# Designing a minibinder for a Vibrio Ref nuclease

The target is a Ref family recombination enhancement nuclease from Vibrio.

Target sequence: MKGRTPTAEEKRIMDAIGRLPCIACWLHGRENPVISLHHVFGRVGERAHAYVLPLCCYHHDTLLEADKRAQYPDMIPIHAKGKYGGKAQWKIHNGTETELLFKVYKLSGLPLELLENIYPQHSEH

Starting minibinder: NREFDRIIREVAGSPEALRRAMDALERAYEEALERGSPDPDKAFRDFMRFLKRLRKELEKAERAAQ

Co-folded model of the target and the binder:
């Protein structure tokens, strides 16, 4: 089952964030406007479509060519591809997803109060 | 935390002071991100919790002023 349909508020948030370039490339001094939206907590939960990051394919879900990986160690997919990528490796180079949510909300001019409900629903036990 | 509770009490009832406290909290969080936090998830959780408390006090103070 794919995720639920975004609310009108969520669509406005996704539209605003979708105008940003890749936040991970930007952190590393590169500008890449070709992005897709990564859902930090998946597509189903309350406000799930508000918790999105604009990522280029190489930071999101696509393997960078092997001969280029040493030059761009941050360009690893947050969705693991076998032993390559995944959130743990990703955050070493790019910071935590919640840090980046703060940054994209600031850059988009979105009210930070929209992030208040991330916890406790996403807390680990 | 007891220090934050004290700050809330000092600025409660004043929309202007509450807005300044919210701005100051945001800047403090930005500075913490720049320094690097040993526990970034806790830093974000605390920031959002304190921000939410200040915002609720602001709504209360604004209602009282109407």
């Amino acid at each position: 089952m794919k995720g639920r349909t975004p609310t009108a508020e969520e669509k406005r948030i996704m539209d605003a964030i979708g105008r940003l370039p890749c936040i991970a490339c930007w952190l590393h001094g590169r500008e890449n406007p070709v992005i897709s939206l990564h859902h930090v907590f998946g597509r189903v939960g309350e406000r799930a479509h508000a918790y999105v990051l604009p990522l280029c394919c190489y930071h999101h879900d696509t393997l960078l060519e092997a001969d280029k990986r040493a030059q761009y160690p941050d360009m690893i997919p947050i969705h693991a591809k076998g032993k390559y990528g995944g959130k743990a490796q990703w955050k070493i180079h790019n910071g935590t997803e919640t840090e980046l949510l703060f940054k994209v909300y600031k850059l988009s001019g979105l009210p930070l109060e929209l992030l208040e409900n991330i916890y406790p629903q996403h807390s680990e036990h | 935390n007891r220090e934050f509770d004290r700050i809330i009490r000092e600025v409660a009832g004043s929309p202007e002071a509450l807005r300044r406290a919210m701005d100051a909290l945001e800047r403090a969080y930005e500075e913490a991100l720049e320094r690097g936090s040993p526990d970034p998830d806790k830093a974000f959780r605390d920031f959002m919790r304190f921000l939410k408390r200040l915002r609720k006090e602001l709504e209360k103070a604004e209602r009282a002023a109407q």

All structures and binding effects described here are computed predictions, not measurements.

## Along the binder's helix 3

What does M48I, midway along the binder's helix 3, do to the starting design?

It is expected to help. Methionine lies against target L115 and E116, and isoleucine keeps these contacts while adding target I118 and Y119. A compact, branched side chain probably fits this largely nonpolar patch more snugly. This variant becomes the template, the design on which further substitutions are made.

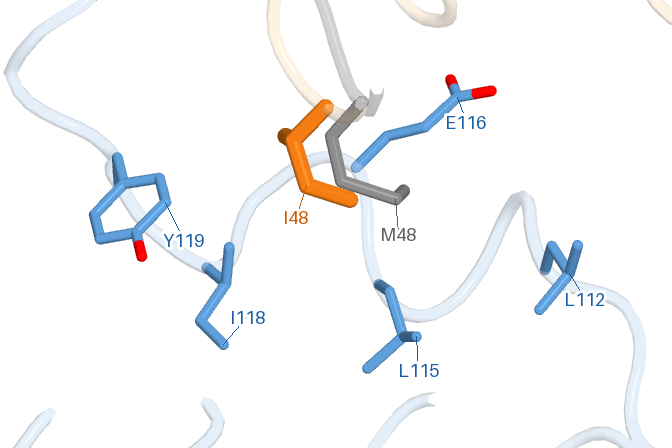
M48I beside target L112, L115, E116, I118 and Y119, with the old side chain gray, the new one orange and target residues blue. Throughout, dashed lines are the polar contacts of just the one model drawn; the text counts only contacts that most of the models share.

How does P40V/D41M, at the start of helix 3, compare?

It ranks far worse, and the template stays. Both original residues touch target T96, and D41 hydrogen-bonds to target T98. The variant cannot be placed reliably on the target. Proline and aspartate often stabilize the start of a helix, but neither substitution can be singled out as the cause.

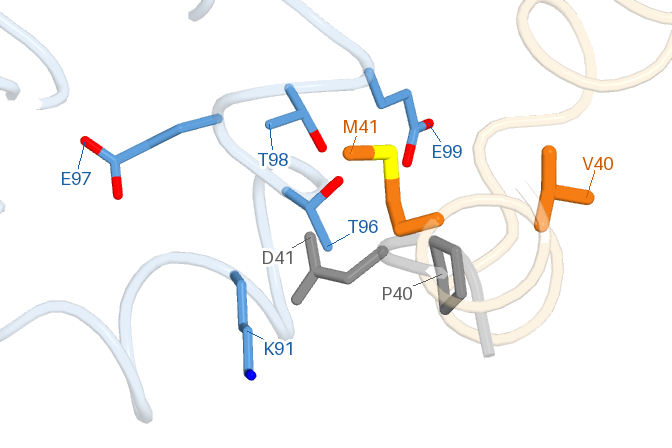
P40V/D41M laid onto the earlier design's pose, near target K91, T96, E97, T98 and E99.

What happens with F47L in the same helix?

This is expected to hurt badly and is set aside. Binder F47 rests against target F102, and with leucine no dependable binding arrangement emerges. The smaller side chain may be unable to replace a flat aromatic ring here.

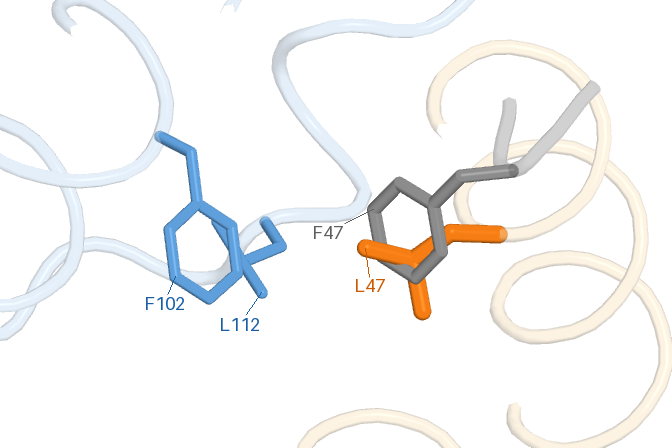
F47L with target F102 and L112.

And what about F47Y?

It also ranks far worse, so F47 remains. Tyrosine still meets target F102, but binder L33 loses that residue, and binder I48 loses target I118 and Y119. The added hydroxyl may disturb a close, nonpolar fit. Together, these variants suggest a need for both phenylalanine's shape and its lack of polarity.

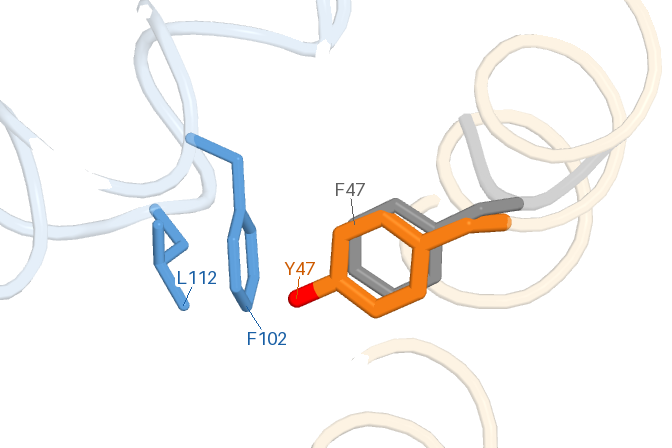
F47Y with target F102 and L112.

## Helix 2 and the later turns of helix 3

How does L33R/K56L, which alters helices 2 and 3, fare?

The pair ranks far worse and is dropped. In the template, binder L33 touches target E99 and F102, while binder K56 forms a salt bridge with target E124. The variant has no trustworthy modelled complex, so its contacts cannot show which substitution matters.

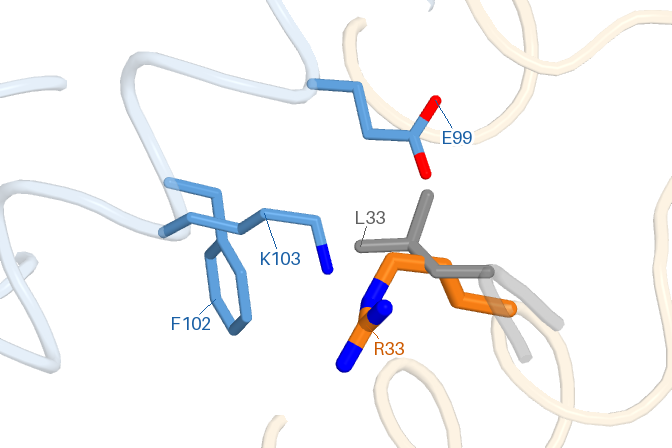
L33R near target E99, F102 and K103.

What is the effect of L51R in helix 3?

It ranks better. The template's leucine lies against target E116 but cannot pair with its charge. Arginine forms salt bridges with target E113 and E116 and also touches L112, plausibly matching an acidic patch beside a nonpolar one. Some contacts shift elsewhere: binder F44 gains target L115, while binder R55 gives up its bridge to E113. The template now carries M48I/L51R.

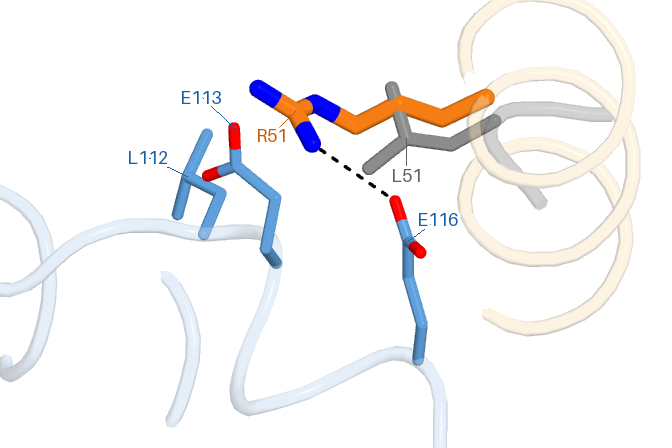
L51R with target L112, E113 and E116.

What follows from R55K, one turn farther along?

This substitution is expected to hurt greatly, and R55 is retained. Arginine touches target E113 and E116 and forms a salt bridge with the latter, whereas lysine touches only E113. Charge alone seems insufficient, perhaps because the bridge needs arginine's longer reach and broad tip.

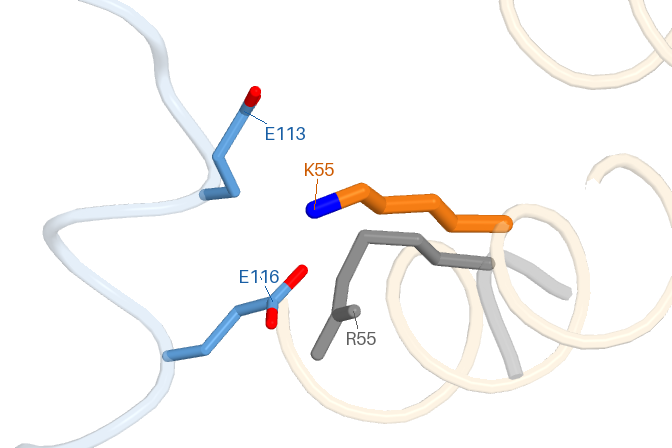
R55K with target E113 and E116.

## A binder loop and the two contacting helices

How does S14D, in a binder loop, affect the ranking?

The ranking barely moves, and the template is unchanged. Neither serine nor aspartate makes lasting contact with the target, which probably explains why the added charge matters so little.

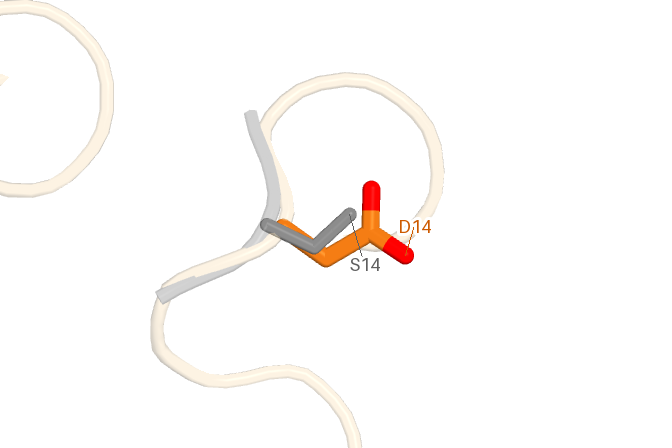
S14D, with no target residue close enough to be drawn.

What does Y29R do in helix 2?

The variant ranks far worse and is discarded. Binder Y29 sits against target F102, and with arginine the prediction no longer settles on a convincing complex. A flexible, charged side chain is likely a poor replacement for a ring on this aromatic surface.

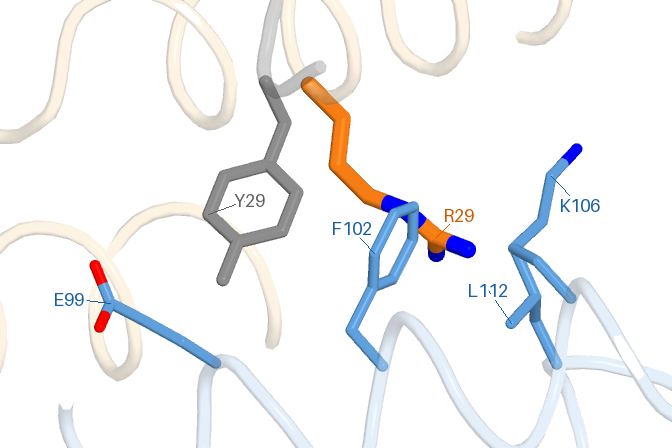
Y29R laid onto the earlier design's pose, near target E99, F102, K106 and L112.

Where does K52V/K56R, late in helix 3, rank?

It comes out about level with the template and is not adopted. Valine touches target E116 as binder K52 does, and position 56 has no persistent target contact before or after. The earlier K56 bridge to target E124 is already absent from this template. The result suggests that position 52 need not be positively charged.

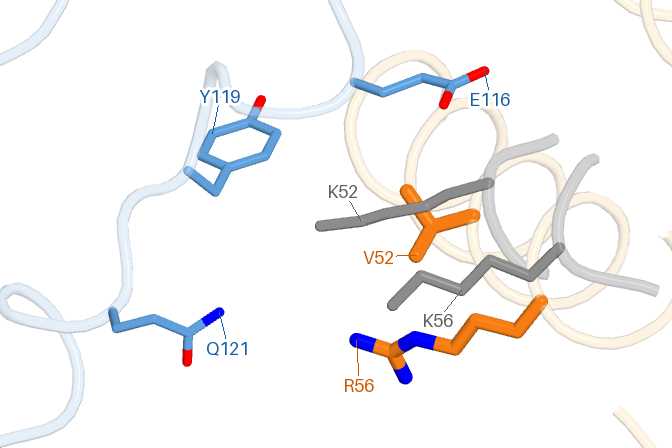
K52V/K56R near target E116, Y119 and Q121.

What comes of R45W in helix 3?

Little change is expected, so R45 stays. Arginine touches only target Y119, while tryptophan also reaches T98, I118, H122 and S123. However, binder F44 loses target Y119, and binder R51 loses its bridge to E113. Gains and losses may cancel, so a wider footprint need not improve a design.

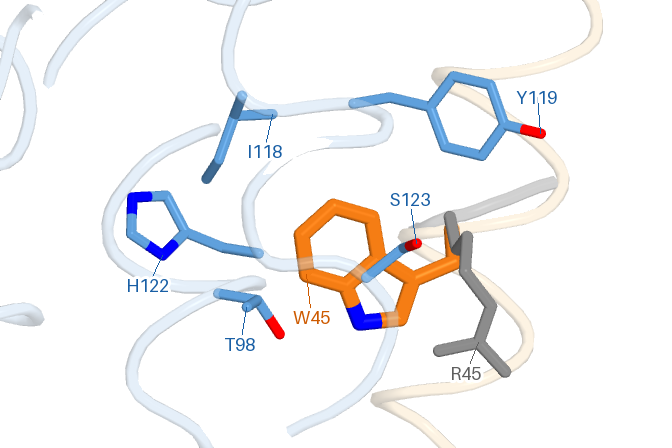
R45W with target T98, I118, Y119, H122 and S123.

How does K56E compare with the template?

It ranks about the same and is not kept. Neither lysine nor glutamate engages the target consistently. Even a charge reversal appears tolerable at this peripheral binder position.

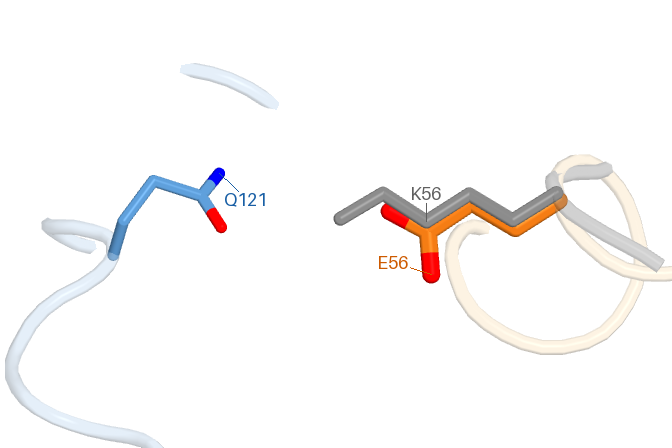
K56E near target Q121.

## Position 33 of the binder's helix 2

What is the outcome of L33K?

Lysine is expected to hurt, and the template keeps leucine. The new side chain still touches target E99 but loses F102, and binder E30 loses its salt bridge to target K106. A new hydrogen bond from binder K52 to target N117 apparently does not compensate. A long, positive side chain may unsettle this region, which would also fit L33R/K56L.

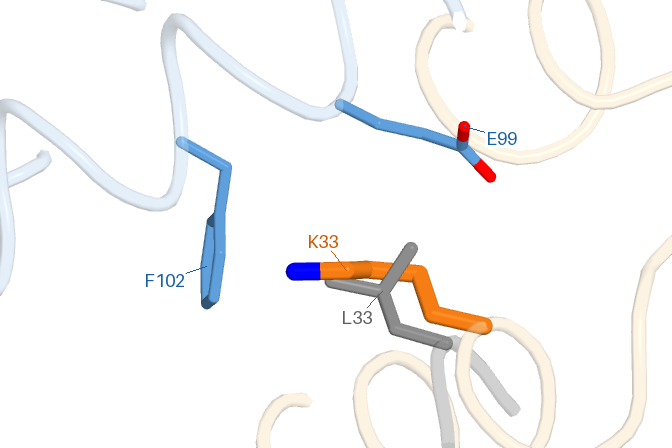
L33K with target E99 and F102.

And how does L33T fare?

It ranks roughly level with the template, which stays in place. Threonine also keeps target E99 and loses F102, but the other contacts hold. Losing F102 alone therefore seems unlikely to explain the lysine result.

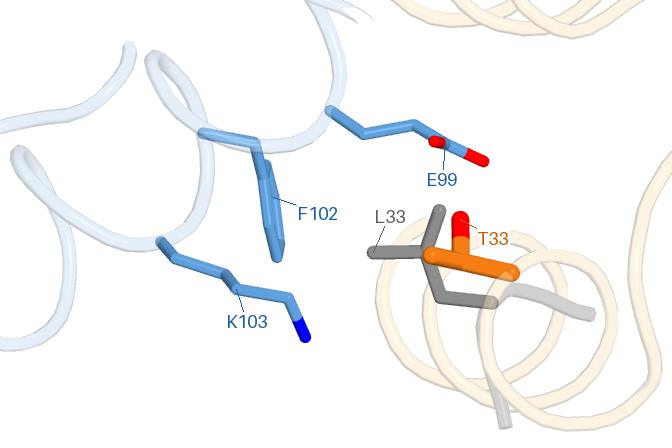
L33T near target E99, F102 and K103.

What about L33W?

Tryptophan ranks worse and is left behind. It trades target F102 for target L27 and K103, keeps E99 and hydrogen-bonds to that residue's backbone. Far away, binder R55 loses touch with target E113. The bulky ring may shift how the binder sits, and the series suggests that position 33 suits modest, uncharged side chains.

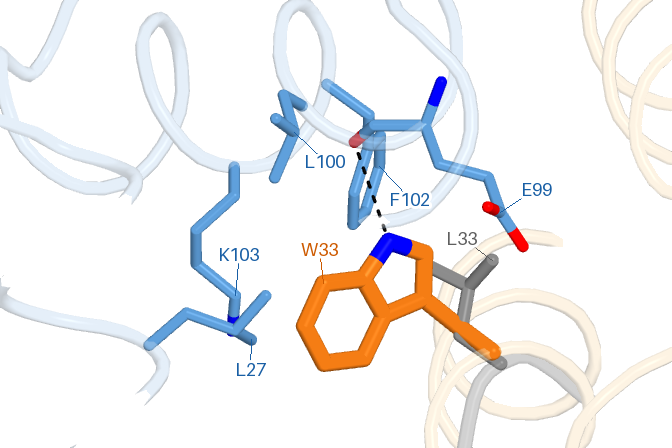
L33W with target L27, E99, L100, F102 and K103.

## The early and middle turns of helix 3

What does R45K do?

No real difference is expected, and the template keeps arginine. Lysine touches target Y119 just as arginine does. Unlike binder R55, R45 makes no salt bridge with the target, which may be why the same exchange is tolerated here.

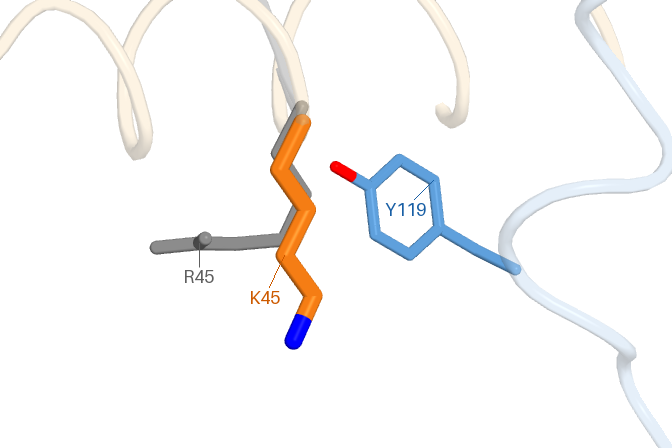
R45K with target Y119.

How does D41N rank?

It is about even with the template and is not carried forward. Asparagine preserves the hydrogen bond to target T98 and adds contact with target H125, while binder R55 loses contact with E113. The negative charge at position 41 appears dispensable.

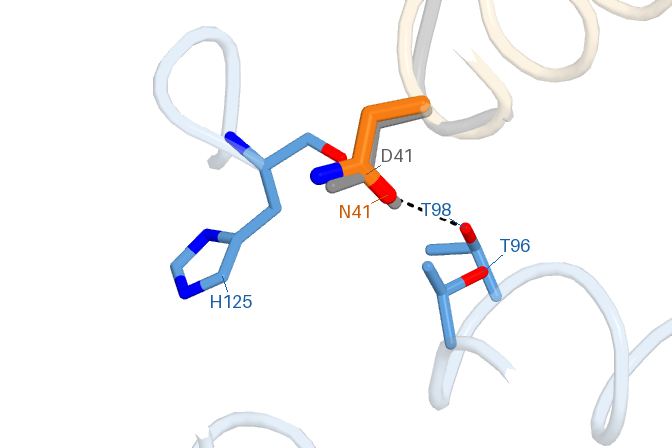
D41N with target T96, T98 and H125.

What is the result of D41S/I48V?

The pair is expected to help and becomes the template. Serine gives up the hydrogen bond to target T98 and only grazes T96, Y119 and H125. Valine keeps isoleucine's contacts with target L115 and Y119 but loses E116. These contacts do not explain the gain. Smaller side chains may let the helix settle more comfortably, but neither substitution is tested alone, so neither can take the credit.

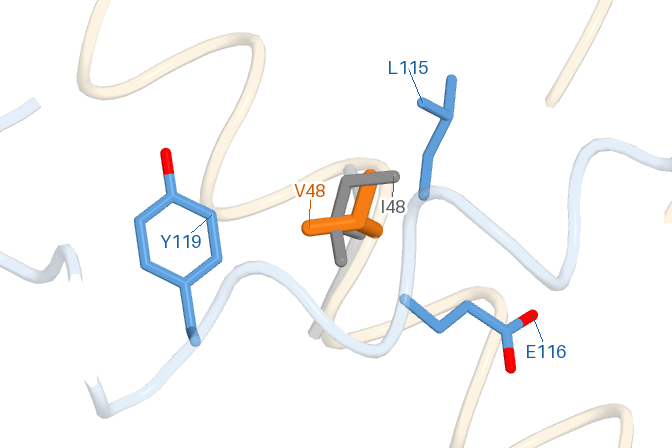
I48V with target L115, E116 and Y119.

## What this target wants from a binder

The best design overall carries D41S/M48V/L51R. It ranks far better than the starting design, and its interface is predicted with confidence.

Final minibinder: NREFDRIIREVAGSPEALRRAMDALERAYEEALERGSPDPSKAFRDFVRFRKRLRKELEKAERAAQ

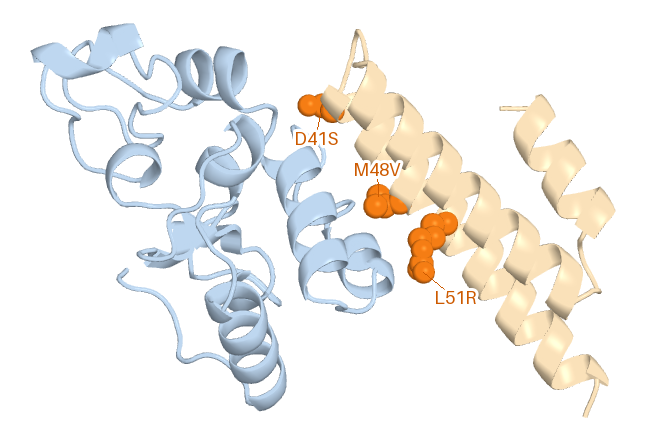
The whole final complex, with the target pale blue, the binder pale orange and side chains that differ from the start as orange spheres.

The predictions favor aromatic rings against target F102, supplied by binder Y29 and F47. Next to them, they favor a compact, branched, nonpolar residue at binder position 48, facing target L115 and Y119. At the acidic patch formed by target E113 and E116, they favor arginine at binder positions 51 and 55.

Binder F44 covers target T98, L115, I118 and Y119, and binder E26 and E30 form salt bridges with target K106, although no variant tests these positions. Binder position 33 accepts leucine or threonine, and position 41 accepts small polar residues. Positions 14, 45, 52 and 56 appear more permissive, though changing them brings no predicted gain.

The predictions argue against leucine or tyrosine at binder position 47, arginine at 29, lysine at 55, long positive or bulky residues at 33, and the P40V/D41M combination. Throughout, they favor side chains whose shape and charge suit the local surface over those that simply touch more of it.